The target is a ChrR-like cupin domain-containing protein from Bacillales.

Target sequence: METENKHKLIKWEEMNWEPGIYENTEMSYLYEDEQGRLCFLVKLHPGSFIPMHDHPRREFAYLIKGDLILNENEVMKEGDFLTAGLAESHDVRTENGALLYVFIDYHVIRQRIVEIETTS

Starting nanobody, numbered sequentially along the chain: QVQLVESGGGMVQPGGSLRLSCAASGFRFRNQWMSWVRRAPGKGPEWVSTISILGAYKDYADSVKGRFTISRDNAKNTLYLQMNSLKPEDTALYYCAKAAGMDRDILDYWGQGTQVTVSS

Co-folded model of the target and the binder:
């Protein structure tokens, strides 16, 4: 829907789970708007590993269930909050699985990238 | 293997219209921000337009705003660019590009491109 919506409620049983970008992960997109705000859930199955990555736009993550290990030695536990932006790289692993809520604001005020990497 | 195959280019007179398509495979199209980039003769790449994962957010370079419309069909794994009121300055090789991970600003794969030529 391209117009601004009023109040939106998504019940747990209505969420669409699809394979995520990384192996052993699933994602459910909850909300996206014309200002570039995006909300989604990530389910990391036991043994998941998300390789080292940067955050060109600041991410805000809340750990709903489980635990994560960041950069080999930093433990994020259920109820913890994490935010990461540009040059704040980490990898992520979990032995027992995890469920994250993630918010990213891609909003239009940000500086446009003038150089584009190509791969072919 | 990631594949992006552009089509729909051709020769048109100024003021004409073309609709470009990009067929995507080898990755989960539904998880990716997608962009159109163009390369005019003798020039470097120029970002044209970007569309968010669910299509709620669309952005355009100032030079094409109001004339070009980006869209996507996630069920068909296809990205589109409707180009109206074409000008000689729009002459370029047009590429479909996918974002890297959840990033909108870093493009990690381009297709081979489709040629658009606007000639009076």
């Amino acid at each position: 829907m391209e117009t601004e919506n009023k109040h939106k409620l998504i019940k747990w049983e209505e969420m669409n789970w699809e394979p995520g970008i990384y192996e052993n992960t699933e994602m459910s997109y909850l909300y996206e708007d014309e200002q570039g705000r995006l909300c989604f859930l990530v389910k990391l199955h036991p043994g998941s590993f998300i390789p080292m990555h940067d955050h060109p736009r600041r991410e805000f993550a809340y750990l709903i269930k489980g635990d994560l290990i960041l950069n080999e030695n930093e433990v994020m536990k259920e109820g913890d909050f994490l935010t990461a932006g540009l040059a704040e790289s980490h990898d992520v692993r979990t032995e027992n699985g995890a469920l994250l809520y993630v918010f990213i604001d891609y909003h239009v005020i940000r500086q446009r990238i003038v150089e584009i990497e190509t791969t072919s | 293997q990631v594949q992006l195959v552009e089509s729909g280019g051709g020769m048109v007179q100024p003021g004409g219209s073309l609709r470009l398509s990009c067929a995507a495979s080898g990755f989960r199209f539904r998880n990716q921000w997608m962009s159109w980039v163009r390369r005019a003769p003798g020039k470097g790449p120029e970002w044209v337009s970007t569309i968010s994962i669910l299509g709620a957010y669309k952005d355009y370079a100032d030079s094409v705003k109001g004339r070009f419309t980006i869209s996507r069909d996630n069920a068909k794994n296809t990205l589109y660019l409707q180009m109206n009121s074409l000008k000689p300055e729009d002459t370029a090789l047009y590429y479909c590009a996918k974002a890297a991970g959840m990033d909108r600003d870093i493009l990690d794969y381009w297709g081979q491109g489709t040629q658009v030529t606007v000639s009076s």

All structures and binding effects here are model predictions, and experiments might show something different.

Round 1 makes two mutations in the nanobody's CDR3, Arg104→Pro and Ile106→Val, and the predicted effect is positive. Pro104 keeps the arginine's contact with target Tyr106 and also reaches target Ile109. Binder Ile106 only grazes target Pro56, and the valine has no stable partner. Elsewhere, binder Asp105 gains a salt bridge to target Arg112, while binder Tyr57 loses target Glu34 and Val108. A rigid, nonpolar ring may suit the tyrosine and isoleucine surface better than a flexible, charged chain, though this round cannot separate the two mutations. Both enter the running best.

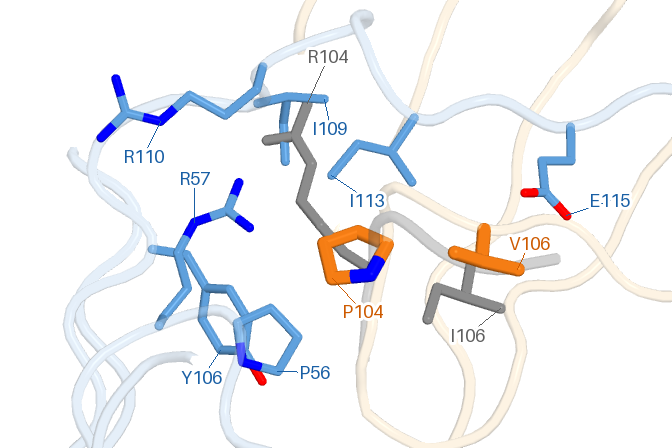
Arg104→Pro and Ile106→Val near target Pro56, Tyr106 and Ile109, with old side chains gray, new ones orange and target residues blue. Dashes in these pictures mark polar contacts in a single prediction; the text follows the consensus of the predictions, so the two can differ.

Round 2 pairs Ser52→Glu in CDR2 with Leu107→Val in CDR3, which is predicted to destabilize the complex severely. In the running best, Ser52 hydrogen-bonds to target Glu32, and Leu107 brushes target Val114, Glu115 and Ile116. The variant cannot be placed reliably on the target, so its contacts are unknown. One plausible cause is that a larger, negative side chain at position 52 crowds and repels target Glu32. Neither mutation is kept.

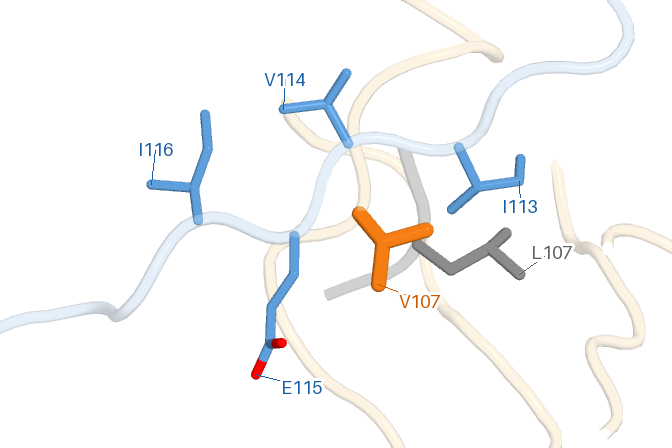
Leu107→Val beside target Ile113, Val114, Glu115 and Ile116.

Round 3 tries Arg30→Gly and Trp33→Pro in CDR1, with essentially no predicted effect. Gly30 gives up a salt bridge to target Glu18, and Pro33 loses the tryptophan's contacts with target Tyr106 and Ile109. The backbone hydrogen bond from binder Met102 to target Tyr106 also goes. New contacts may compensate, as binder Trp47 and Thr50 meet target Val108 and binder Tyr57 regains target Glu34. The running best is unchanged.

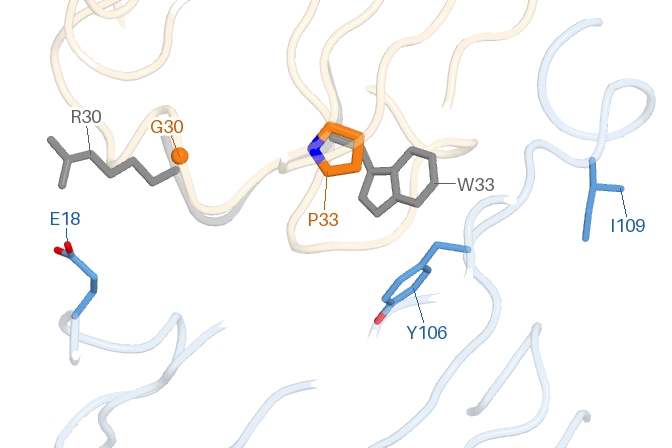
Arg30→Gly and Trp33→Pro with target Glu18, Tyr106 and Ile109.

Round 4 tests Arg28→Thr in CDR1, and the predicted effect is neutral. The arginine rests against target Pro19, which the shorter threonine hardly reaches, and binder Asn31 gains a packing contact with target Tyr29. The contact between position 28 and the proline appears to be worth little. The running best keeps Arg28.

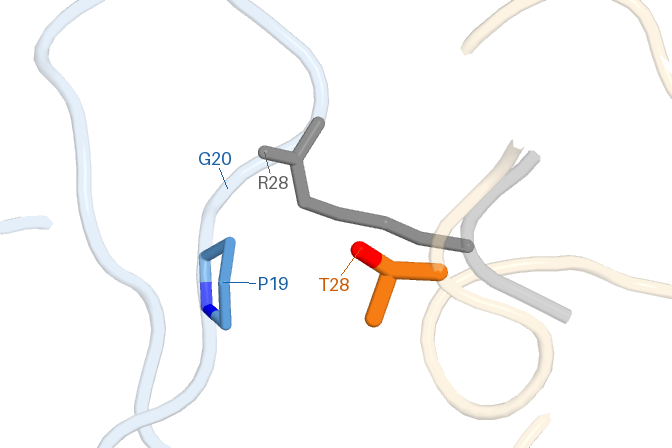
Arg28→Thr next to target Pro19 and Gly20.

In round 5, Tyr57→Phe in CDR2 leaves predicted stability about where it is. Both rings lie against target Gln35, Gly36 and Ile109, and binder Ser52 adds a close contact with target Glu32. Phenylalanine lacks only the tyrosine's hydroxyl, so that group seems to contribute little here. The mutation is not carried forward.

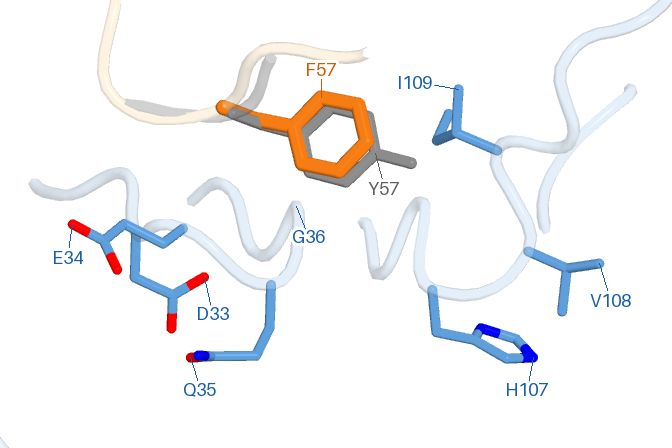
Tyr57→Phe among target Gln35, Gly36 and Ile109.

Round 6 introduces Leu54→Tyr in CDR2, and the predicted effect is negative. Position 54 retains its backbone hydrogen bond and its packing with target Glu32, and the ring adds target Tyr29. However, binder Asn31 loses its contact with target Ile21, and binder Asp105 switches its salt bridge from target Arg112 to Arg110. The bulkier ring may disturb Asn31, which also uses target Tyr29 as a partner. Leu54 stays.

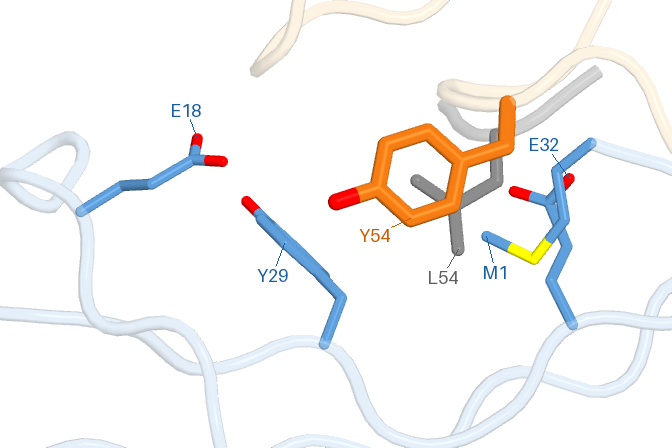
Leu54→Tyr with target Tyr29 and Glu32.

Round 7 makes Ala56→Lys in CDR2, which is predicted neither to stabilize nor to destabilize the complex. Either residue sits against target Glu32 and Asp33 and bonds to Glu32 through its backbone. Despite these acidic neighbors, the lysine forms no salt bridge. Farther away, binder Trp110 picks up target Val114 and Glu115, and binder Asp105 loses its bridge to target Arg112. The running best retains alanine.

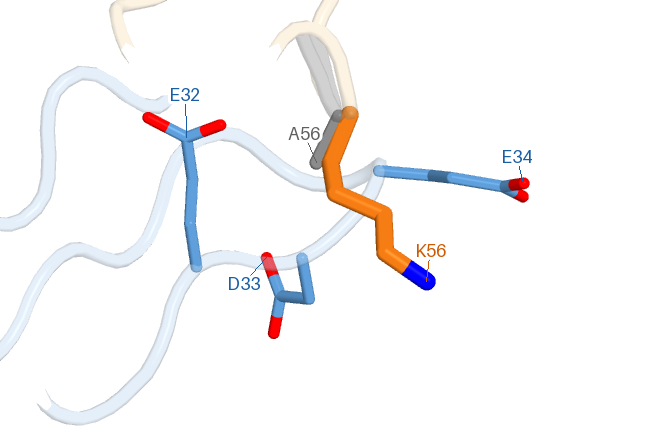
Ala56→Lys alongside target Glu32, Asp33 and Glu34.

Round 8 tests Tyr57→Arg in CDR2, and the mutation is predicted to stabilize the complex. The arginine preserves the ring's contacts with target Gln35, Gly36 and Ile109, adds target Glu34, and hydrogen-bonds to the backbone of target Gln35 and His107. Its long chain probably stands in for the ring while its guanidinium group donates hydrogen bonds to carbonyls on two target loops. The gain comes despite the loss of the bridge between binder Asp105 and target Arg112. Arg57 joins the running best.

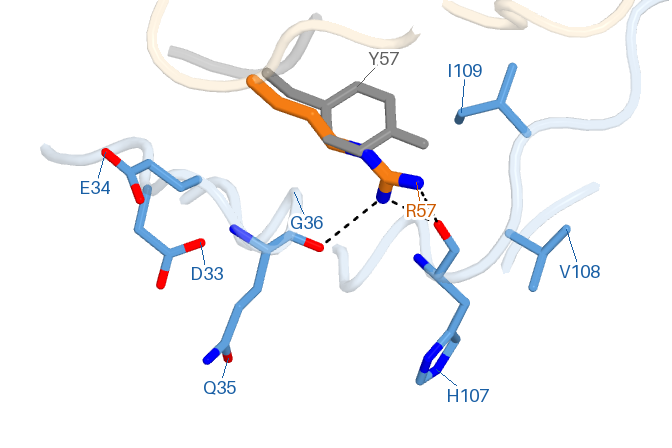
Tyr57→Arg amid target Glu34, Gln35, Gly36, His107 and Ile109.

Round 9 combines Arg28→Tyr and Arg30→Gln in CDR1, with no appreciable predicted change. Tyr28 leans on target Pro19 as the arginine does. Gln30 stays against target Glu18 and replaces the salt bridge with a hydrogen bond, suggesting that position 30 does not need a positive charge. Neither mutation is adopted.

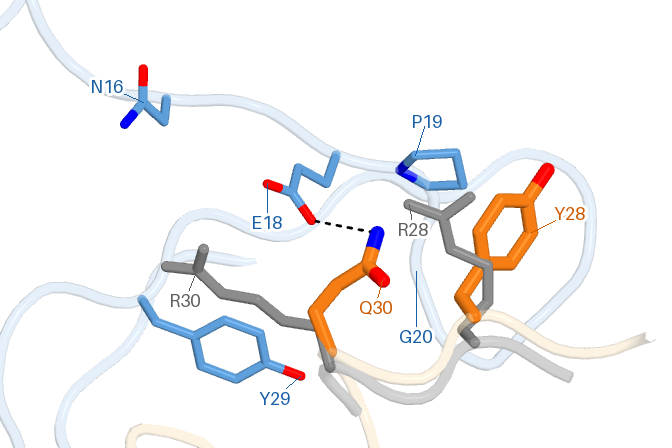
Arg28→Tyr and Arg30→Gln near target Glu18, Pro19 and Tyr29.

Round 10 brings together Arg28→Trp in CDR1 and Ala56→Lys in CDR2, and the predicted effect is neutral. Trp28 keeps target Pro19 and adds both packing and a hydrogen bond with target Glu18. Lys56 again reproduces the alanine's contacts with target Glu32 and Asp33. The contacts do not explain why the tryptophan's extra interactions bring no benefit. The running best stands.

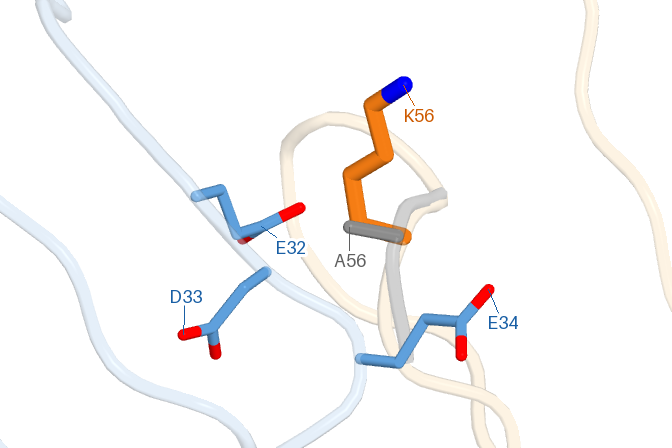
Ala56→Lys with target Glu32, Asp33 and Glu34.

Round 11 makes Arg30→Ile and Gln32→Tyr in CDR1, and the pair is predicted to stabilize the complex. Ile30 remains against target Glu18 without the salt bridge. Gln32 has no persistent partner, whereas Tyr32 settles against target Ile21. Covering that hydrophobic side chain with an aromatic ring is a plausible source of the gain, but neither mutation is tested alone. Both pass into the running best.

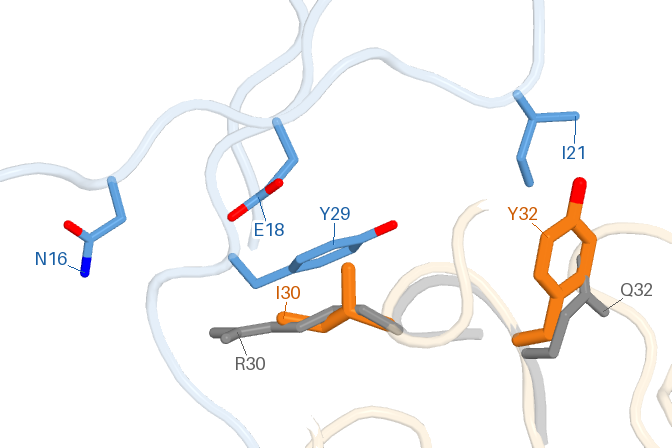
Arg30→Ile and Gln32→Tyr with target Glu18, Ile21 and Tyr29.

In round 12, Val106→Ile restores the starting residue at this CDR3 position, and predicted stability is about the same. Neither side chain holds a lasting contact with the target. This suggests that Pro104 accounts for the gain in round 1, although the surrounding sequence has since changed. Val106 remains in the running best.

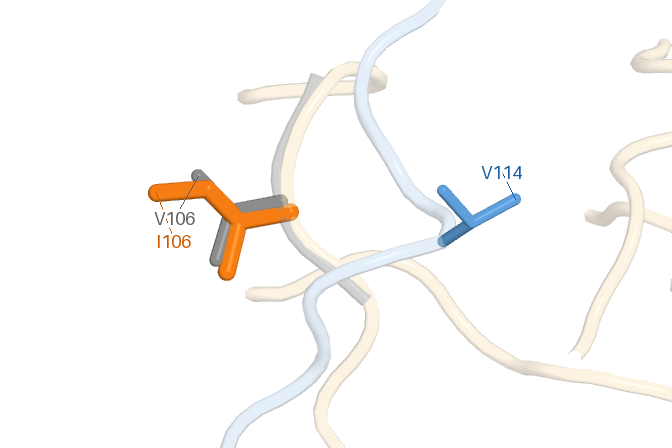
Val106→Ile shown with target Val114.

Round 13 tries Arg28→Tyr in CDR1 with Asp59→Phe in CDR2, for a negative predicted effect. In the running best, Arg28 now forms a salt bridge to target Glu18, and the tyrosine keeps only target Pro19. Phe59 touches target Ile109 as the aspartate does, but binder Arg57 loses that residue and gains a hydrogen bond to the backbone of target Glu34. Since Tyr28 is tolerated in round 9, suspicion falls on the phenyl ring displacing binder Arg57, though no variant isolates it. Both mutations are dropped.

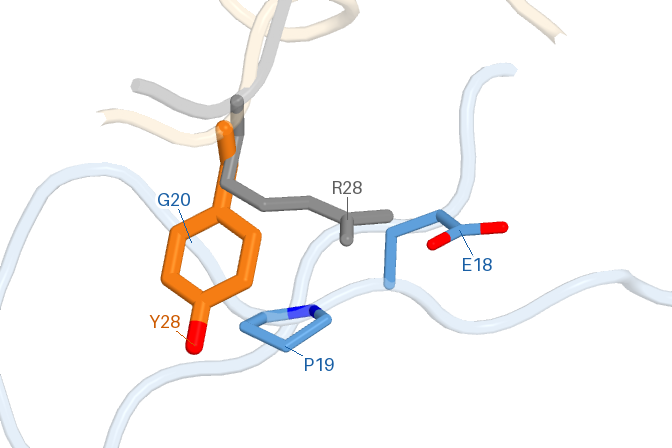
Arg28→Tyr beside target Glu18, Pro19 and Gly20.

Round 14 tests Asn31→Ile in CDR1, and the predicted effect is strongly negative. The asparagine hydrogen-bonds to target Tyr29 and the backbone of target Pro19 while lying against target Ile21. Isoleucine keeps only the nonpolar contact. Binder Tyr32 also loses target Ile21, binder Asp59 loses target Ile109, and binder Asp103 loses its salt bridge to target Arg57. New hydrogen bonds to target Gln111 and Tyr106 do not make up the difference. Such widespread changes suggest that the amide helps set the position of the whole nanobody. Asn31 is retained.

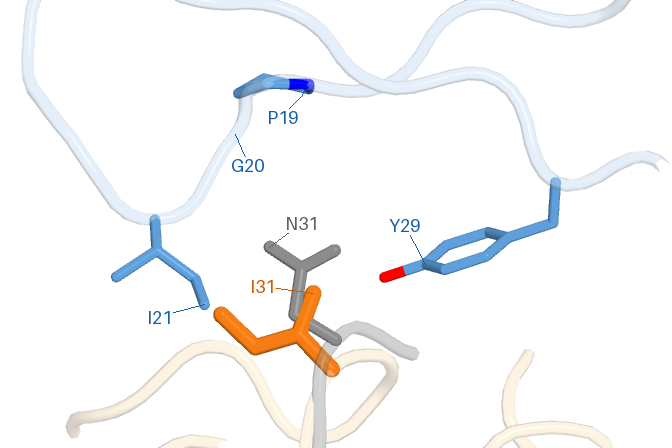
Asn31→Ile among target Pro19, Gly20, Ile21 and Tyr29.

Round 15 pairs Arg57→Lys in CDR2 with Asp105→Ala in CDR3, which is predicted to destabilize the complex. Lys57 keeps the charge and covers much the same surface, but lacks the hydrogen bonds to the backbone of target Gln35 and His107. Ala105 gives up salt bridges to target Arg57 and Arg110 and a hydrogen bond to the latter's backbone, leaving only glancing contacts. Both mutations remove polar interactions, so either or both could be responsible. Neither is kept.

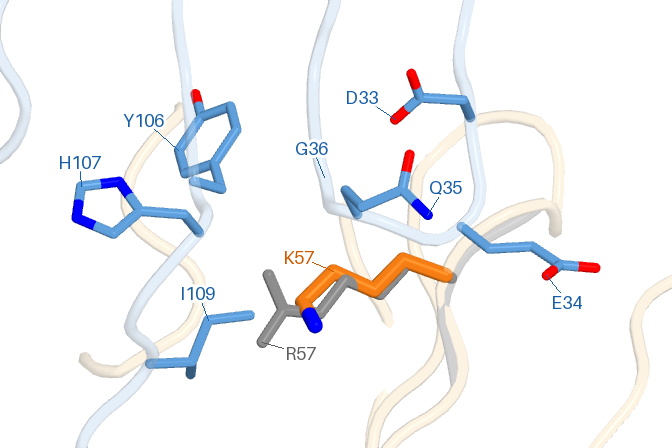
Binder Arg57→Lys near target Glu34, Gln35, His107 and Ile109.

Round 16 applies Arg28→Thr to the current CDR1, and the predicted effect is positive. The threonine gives up the salt bridge to target Glu18 and only skims that residue and target Pro19, while binder Ile30 gains a contact with target Tyr29. The same mutation is neutral in round 4, where position 30 is still arginine. A smaller residue at 28 may therefore help by letting the remodeled loop bring Ile30 against the target's ring. Thr28 enters the running best.

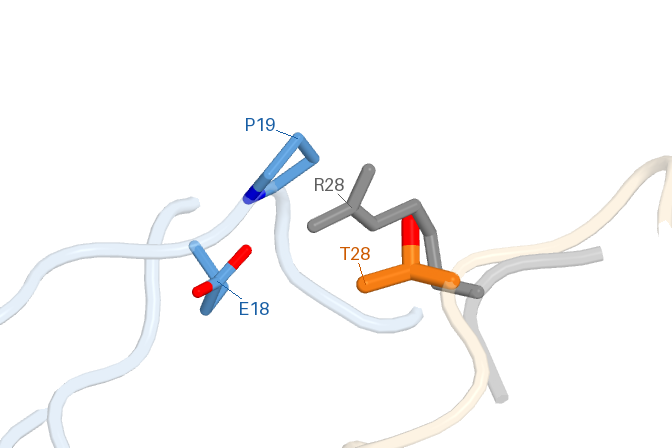
Arg28→Thr next to target Glu18 and Pro19.

Round 17 makes Asp103→Leu and Asp108→Thr in CDR3, and together they are predicted to destabilize the complex. Leu103 still lies against target Pro56 but cannot form the aspartate's salt bridge to target Arg57. Position 108 goes from no steady partner to a faint contact with target Ile116. The lost bridge is the likelier cause, and new contacts from binder Met102 to target Met27 and Tyr29 do not rescue the pair. The running best keeps both aspartates.

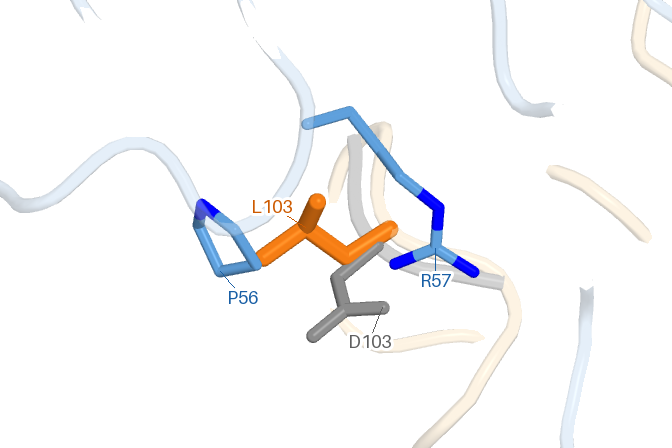
Asp103→Leu with target Pro56 and Arg57.

The best design overall is the variant from round 16, which carries Arg28→Thr, Arg30→Ile, Gln32→Tyr, Tyr57→Arg, Arg104→Pro and Ile106→Val. Its predicted binding is far better than that of the start, and its interface is modeled with confidence.

Final sequence: QVQLVESGGGMVQPGGSLRLSCAASGFTFINYWMSWVRRAPGKGPEWVSTISILGARKDYADSVKGRFTISRDNAKNTLYLQMNSLKPEDTALYYCAKAAGMDPDVLDYWGQGTQVTVSS

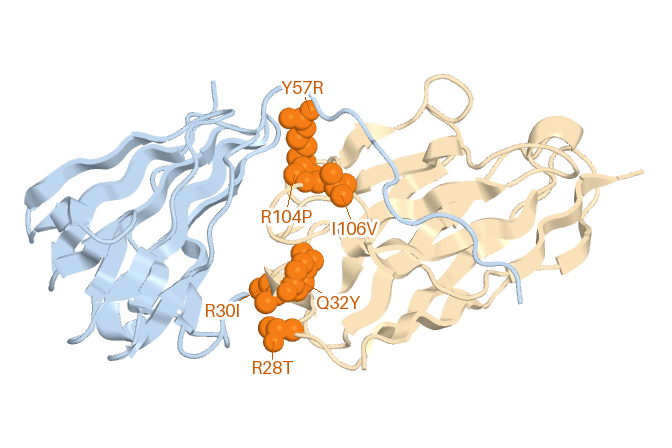
The whole final complex, with the target pale blue, the binder pale orange and the side chains that differ from the start as orange spheres.

Against this target, the predictions favor a CDR1 built around Asn31, whose small amide bonds to target Tyr29 and the backbone of target Pro19. They favor nonpolar and aromatic neighbors for it, with Ile30 against target Glu18 and Tyr29 and Tyr32 over target Ile21. In that setting a short threonine is preferred at position 28, and a salt bridge to target Glu18 appears dispensable.

In CDR2, the favored design holds target Glu32 with Ser52 and the backbone of binder residues 53 to 56. Arginine does best at binder position 57, where it can bond to the backbone of target Gln35 and His107. In CDR3, the favored arrangement has nonpolar Met102 against target Ile21 and Phe40, compact Pro104 against target Tyr106 and Ile109, and aspartates at 103 and 105 facing the basic patch of target Arg57 and Arg110.

The predictions argue against isoleucine at binder position 31 and a bulky tyrosine at 54. On the less direct evidence of paired mutations, they also disfavor glutamate at 52, lysine at 57, phenylalanine at 59 and removal of the acid at 103 or 105. Lysine at 56 and the choice between valine and isoleucine at 106 make little predicted difference.